The surface this nanobody covers lies on a DUF2249 domain-containing protein from Pseudomonadota. It is formed mostly by helices and a neighbouring loop, and it mixes nonpolar side chains with histidines, an arginine and a glutamine. Every structure and binding effect described here is computed, and nothing has been measured.

Target sequence: MSNAASVIDVRTIAPFERHARIFGQLDALAAGQSLQIVNDHDPVPLHMQLEGRAPGQFQWTYLRSGPDLWQIEITKKATAQAEDSCCSGGACCG

Starting nanobody: QVQLVESGGGLVQVGGSLRLSCVVSGSIFSISSVGWYRQAPGKRREMVADIYPNGGTRYAGSVKGRFTISRDNAKKTSYLQMNNVKPEDTGVYYCRLTYLSIYWGQGTQVTVSS

Structure prediction before any mutation:
Amino acid sequence: MSNAASVIDVRTIAPFERHARIFGQLDALAAGQSLQIVNDHDPVPLHMQLEGRAPGQFQWTYLRSGPDLWQIEITKKATAQAEDSCCSGGACCG
Amino acid sequence: QVQLVESGGGLVQVGGSLRLSCVVSGSIFSISSVGWYRQAPGKRREMVADIYPNGGTRYAGSVKGRFTISRDNAKKTSYLQMNNVKPEDTGVYYCRLTYLSIYWGQGTQVTVSS
Repeated sequence: MSNAASVIDVRTIAPFERHARIFGQLDALAAGQSLQIVNDHDPVPLHMQLEGRAPGQFQWTYLRSGPDLWQIEITKKATAQAEDSCCSGGACCG
Repeated sequence: QVQLVESGGGLVQVGGSLRLSCVVSGSIFSISSVGWYRQAPGKRREMVADIYPNGGTRYAGSVKGRFTISRDNAKKTSYLQMNNVKPEDTGVYYCRLTYLSIYWGQGTQVTVSS
């Protein structure tokens, strides 16, 4: 229906389930879709884990930056190697 | 289960050095931030130093240049090297591990004496 972002409030999830829940949803995102994370601290280590696991595949945007409530939007980018029109505008990519 | 055990606290003379250790039981150590916090009697717990998974660090202004945080992912251990200690450094020092949750150790007492 829509590309509305899903929201995970990490504060409501048992600590041992958080990684799997978040990465399960991130792995399911299609290009252009987003997941929002609500958390009680800046999830810098998650950001670093995401970049190490899937470099360049996600856009990280702070929607709310503390001090007591953090909200981040993680957007799956279009494939960086997605076929660009080589003949766009009548010109062919070499 | 994630558990943090601090050690290395004790009595140290003004101007002396002390090294604190935080051993973490849990597979998430290498992907987590580690922080050291301290609490003096009658004061709020305050940040002392943080070290991120990539090795980046930050320090409270009051300890910058005197304290050094480090980590050893193979031993799942963070260290806080405290040099040139001052009476103001007295307090209980807590290790904090952060990934998607915050975990605290029990604390280790550091007492700076003249």

Residues are numbered sequentially along each chain, without an antibody numbering scheme. The binder's CDR3 loop meets the target's Arg18, His19, Ile22, His41, Pro45 and Leu46, while CDR1 and CDR2 lie along the target's helix from Val44 to Gln49. Each variant is compared with the working design, the best so far, and every replacement is in the binder.

What does Tyr99→Ser do in CDR3? The tyrosine hydrogen-bonds to the target's His19, packs against His19, Pro45 and Leu46, and makes a backbone hydrogen bond to His41. The variant is predicted to weaken binding and is set aside. No reliable pose emerges, probably because serine cannot span the surface that the ring covers.

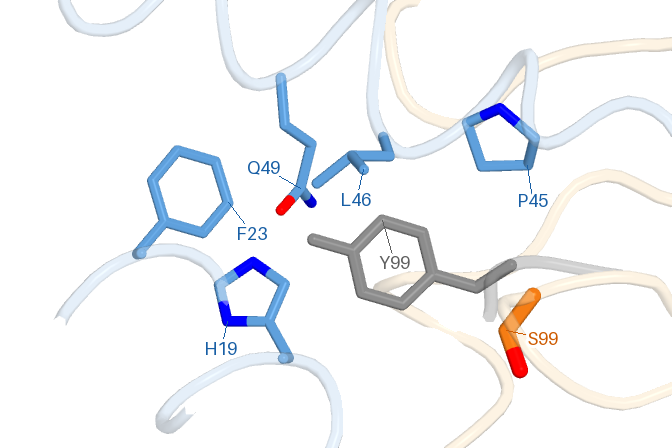
Tyr99→Ser near His19, Pro45 and Leu46, with the old side chain gray, the new one orange and the target's residues blue. These views use one predicted model apiece and draw its polar contacts as dashes; the text goes by what most predictions agree on, which may be fewer bonds.

How does Asn54→Phe fare in CDR2, where the asparagine rests against the target's Met48? It ranks worse, and its position on the target is uncertain. Aromatic rings often pair well with methionine, but this spot may favor something smaller or more polar.

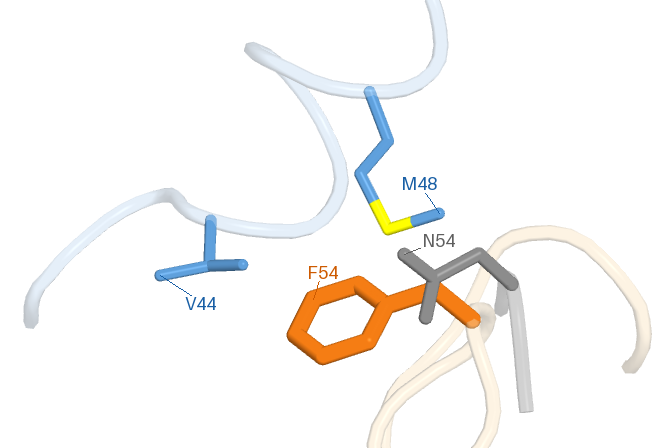
Asn54→Phe beside the target's Val44 and Met48.

In CDR1, Ile31 packs against the target's Gln49, so what follows from Ile31→Asn? The replacement is predicted to impair binding, and no dependable pose is found. Although glutamine has a polar tip, its stem is hydrocarbon, and isoleucine may cover it better than asparagine can.

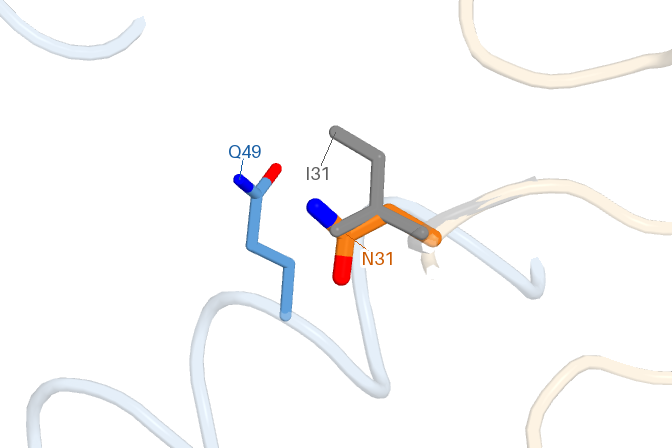
Ile31→Asn beside the target's Gln49.

What about Ser101→His, at a CDR3 serine that hydrogen-bonds to the target's Arg18? This variant ranks better and becomes the working design. Histidine keeps a hydrogen bond to Arg18 and also packs against the target's Pro15. The added ring contact plausibly outweighs the loss of the backbone hydrogen bond from the binder's Tyr99 to the target's His41.

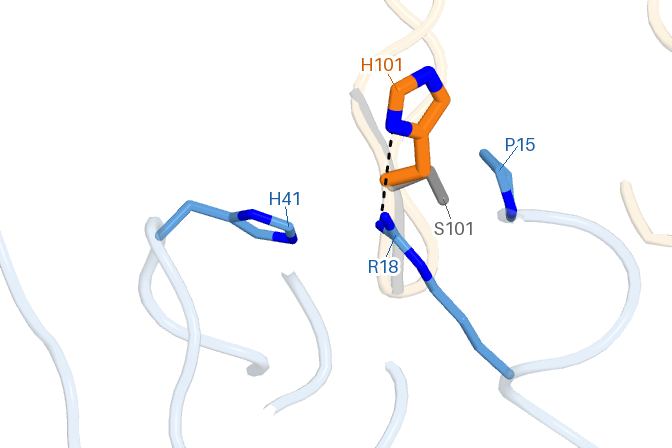
Ser101→His with the target's Pro15, Arg18 and His41.

Next door, what is the effect of Leu100→Ile? The leucine packs against the target's Arg18, Ile22 and Leu46, and its backbone hydrogen-bonds to Arg18. The variant is expected to be a much weaker binder and cannot be placed with confidence. The two side chains are isomers, so shape is the likely issue: isoleucine branches closer to the backbone.

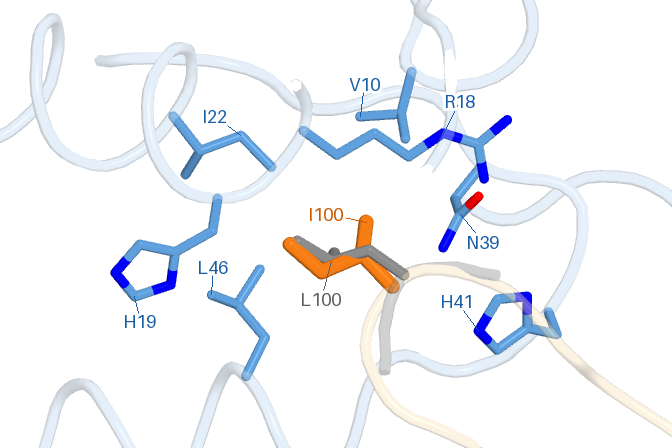
Leu100→Ile among target residues including Arg18, Ile22 and Leu46.

Ser32 in CDR1 only grazes the target's Pro45. What happens with Ser32→Val? It ranks far worse, with no trustworthy pose. So faint a contact does not explain the drop, though the branched valine may crowd the interface or the binder's own loop.

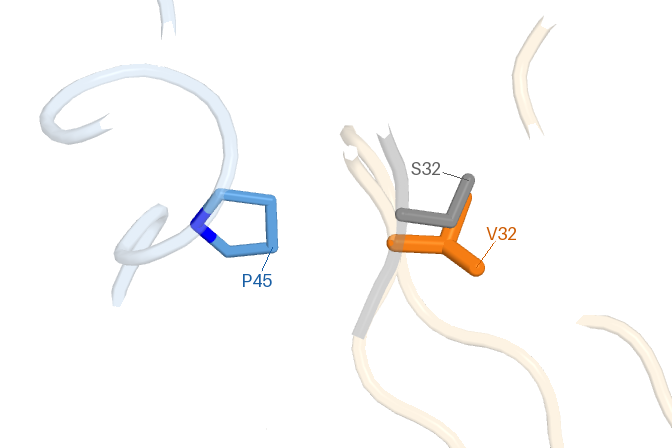
Ser32→Val near the target's Pro45.

And what of Ser32→Asn, which puts a polar amide in place of the same serine at the edge of Pro45? This is predicted to be very harmful, and the binding mode is again unresolved. With a polar and a nonpolar replacement faring alike, their greater size is the likelier cause.

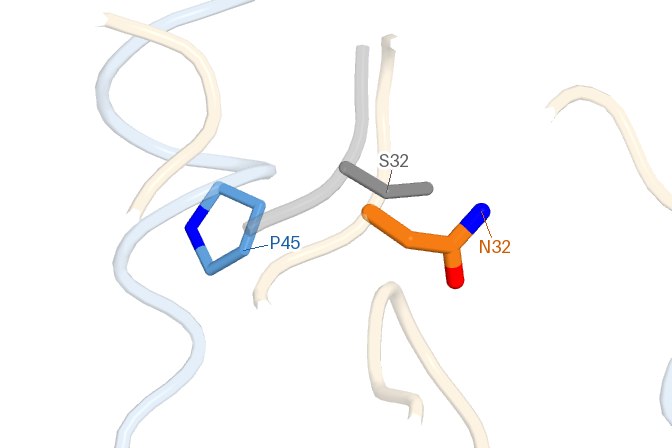
Ser32→Asn near the target's Pro45.

How does Leu100→Gln play out where leucine meets the target's Arg18, Ile22 and Leu46? It is predicted to weaken binding greatly, and no convincing pose results. Glutamine lacks leucine's shape and would presumably bring an amide into largely nonpolar surroundings.

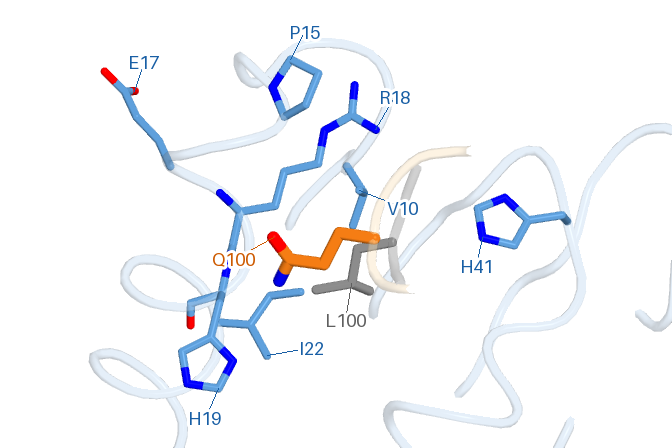
Leu100→Gln, overlaid on the earlier design's pose, near the target's Arg18, His19 and Ile22.

What does Tyr99→Arg make of the tyrosine's hydrogen bond to the target's His19 and its packing on His19, Pro45 and Leu46? The variant ranks far below the working design, and its placement is unreliable. Arginine has reach and can donate hydrogen bonds, but a flexible, charged chain is probably a poor substitute for an aromatic ring against proline and leucine.

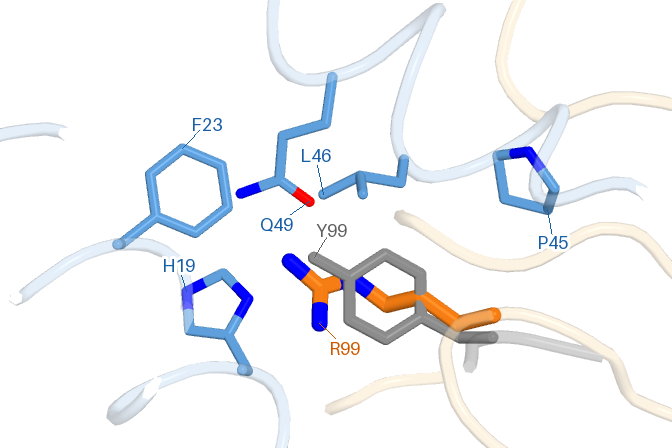
Tyr99→Arg, overlaid on the earlier design's pose, near the target's His19, Pro45 and Leu46.

In CDR2, Pro53 lies against the target's Pro45 and Met48. What comes of Pro53→Leu? It is predicted to impair binding severely, leaving no well-defined pose. Both residues are nonpolar, so the explanation may be leucine's extra bulk or the loss of proline's restraint on the loop.

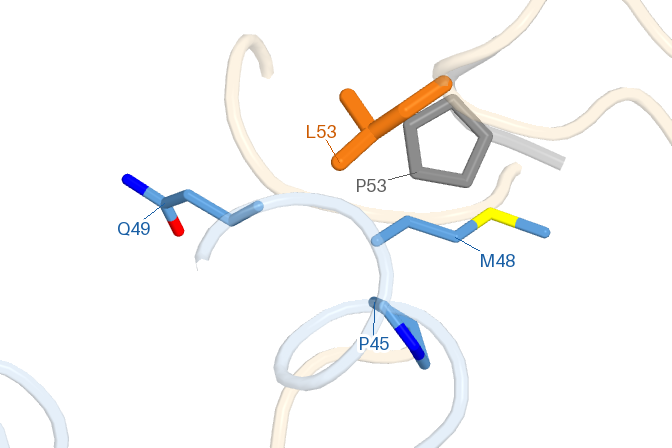
Pro53→Leu with the target's Pro45, Met48 and Gln49.

How does Asn54→Leu compare, given the asparagine's contact with the target's Met48? A weaker binder is expected, and the pose is uncertain. Leucine is much closer to asparagine in size than phenylalanine is, which suggests that polarity or asparagine's ease in tight turns matters here.

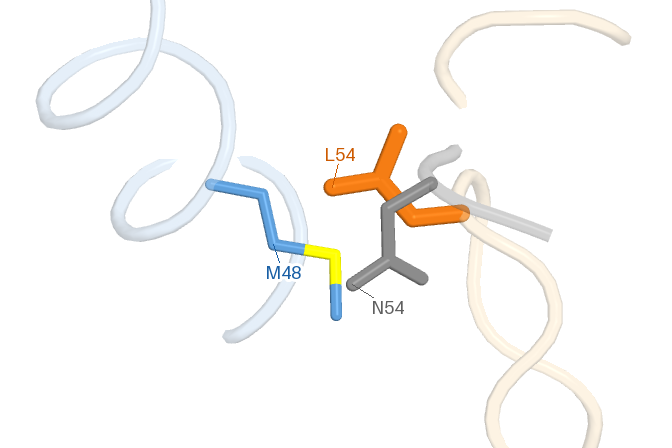
Asn54→Leu beside the target's Met48.

Back in CDR3, what does Thr98→Asp do where threonine packs against the target's His41? It is predicted to strengthen binding and joins His101 in the working design. Aspartate still packs against His41, now hydrogen-bonds to it, and also touches the target's Pro45. A carboxylate is a good acceptor for a histidine NH, which likely accounts for the gain.

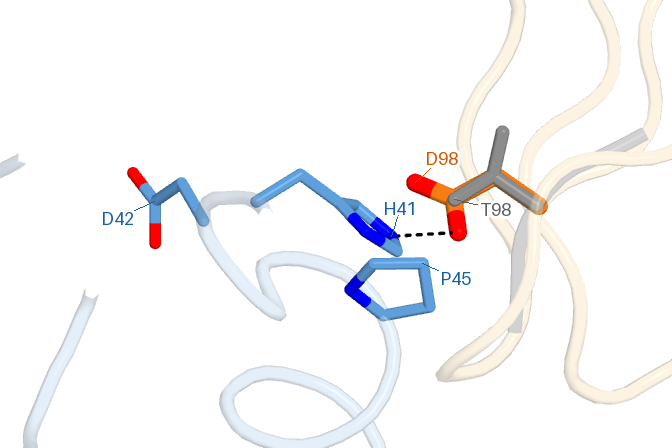
Thr98→Asp with the target's His41, Asp42 and Pro45.

Ile102 also leans on the target's His41, so how does Ile102→Phe fare? The replacement is predicted to be helpful and is carried forward. Phenylalanine keeps the His41 contact, and the binder's Tyr103 now packs against the target's Pro15. The gain could come from ring-to-ring packing, from the new contact next door, or from both.

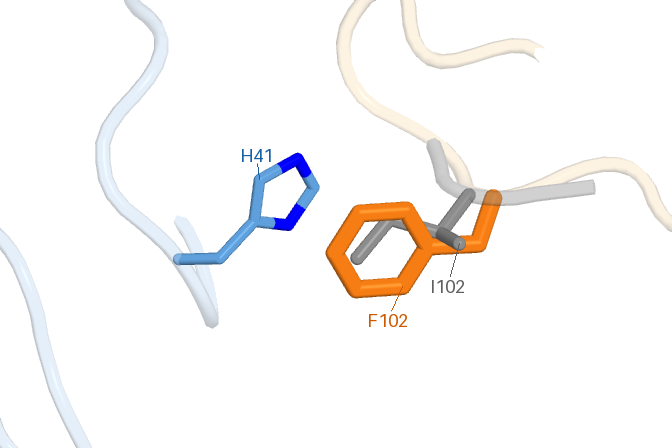
Ile102→Phe beside the target's His41.

With Asp98 and Phe102 in place, what does Leu100→Ile do? The leucine still touches the target's Arg18, Ile22 and Leu46, with its backbone hydrogen bond to Arg18. The variant ranks far worse and is dropped. This time a pose is obtained, in which isoleucine keeps all those contacts and adds the target's Val10. The contacts therefore do not explain the loss, and a less comfortable fit of the branched side chain is one possibility.

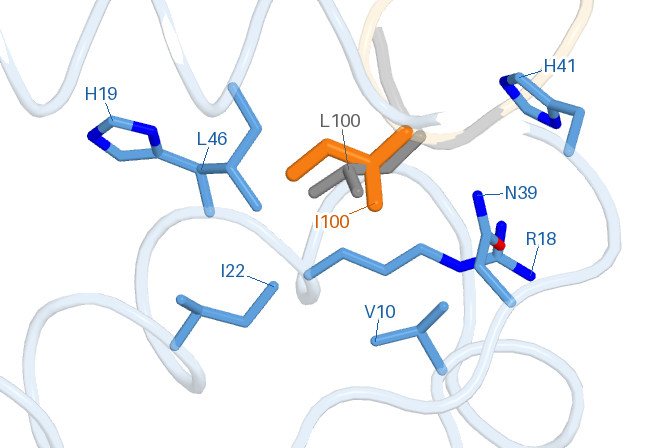
Leu100→Ile with target residues including Val10, Arg18, Ile22 and Leu46.

What is the effect of Ser32→Ala, at the serine that brushes the target's Pro45? It is predicted to be harmless, ranking about level, and the working design keeps serine. Alanine makes the same faint contact. Taken with valine and asparagine, this suggests that small size matters here and the hydroxyl is dispensable.

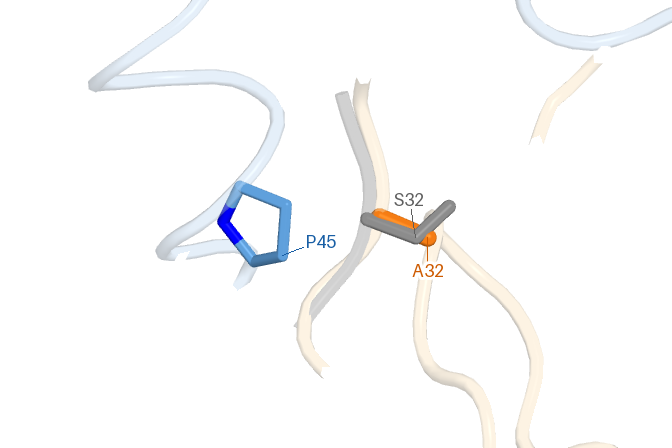
Ser32→Ala near the target's Pro45.

What does Ile31→Val do to the isoleucine's packing against the target's Gln49? It is predicted to weaken binding and is not kept. Valine still touches Gln49, but with one carbon fewer it probably covers less. As with asparagine, the shorter side chain seems to offer too little nonpolar surface.

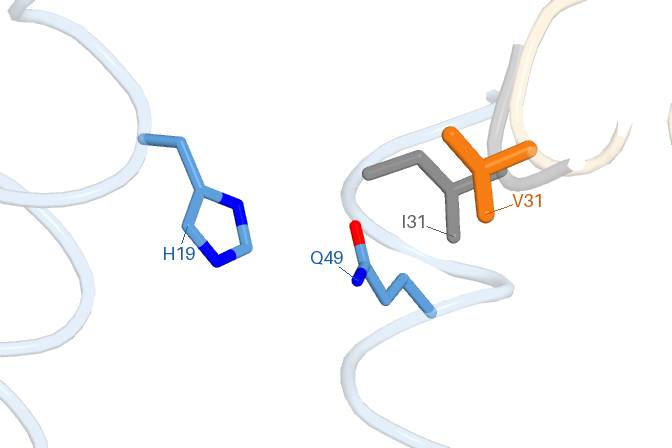
Ile31→Val with the target's His19 and Gln49.

The best design overall carries Thr98→Asp + Ser101→His + Ile102→Phe, all in CDR3. It ranks far better than the starting nanobody, and its interface is predicted with confidence. In this final model Asp98 keeps its hydrogen bond to the target's His41 and His101 keeps its packing on Pro15. The Asp98 contact with Pro45 and the His101 hydrogen bond to Arg18 no longer appear, so those two are less certain.

Final nanobody: QVQLVESGGGLVQVGGSLRLSCVVSGSIFSISSVGWYRQAPGKRREMVADIYPNGGTRYAGSVKGRFTISRDNAKKTSYLQMNNVKPEDTGVYYCRLDYLHFYWGQGTQVTVSS

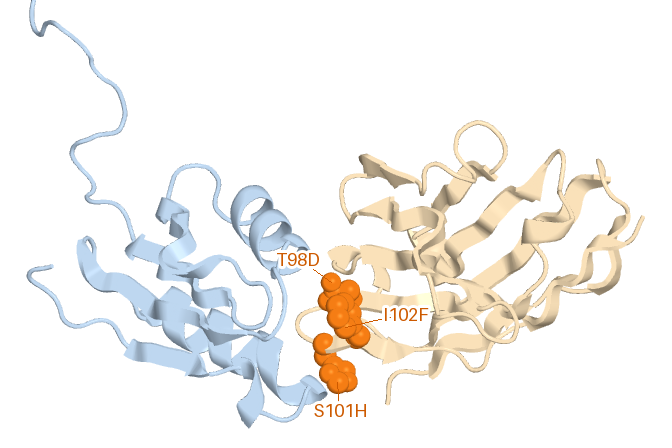
The whole final complex, with the target pale blue, the binder pale orange and the side chains that differ from the start as orange spheres.

For this target, the predictions favor an interface centred on the binder's Tyr99 and Leu100. Tyrosine supplies a ring for the target's Pro45 and Leu46 and a hydrogen bond to His19, while leucine fits against Arg18, Ile22 and Leu46. Around that pair, they favor an aspartate at 98 to hydrogen-bond with the target's His41, an aromatic ring at 102 to pack against it, and a histidine at 101 to cover Pro15.

Along the target's helix from Val44 to Gln49, the predictions favor keeping the binder's Ile31, Pro53 and Asn54, with serine or alanine at 32. The untested Tyr52 also packs on this helix. The changes predicted to be harmful, and so best avoided, are a shorter side chain at 31, a larger one at 32, leucine at 53, a nonpolar one at 54, loss of the ring at 99, and even a close relative of leucine at 100.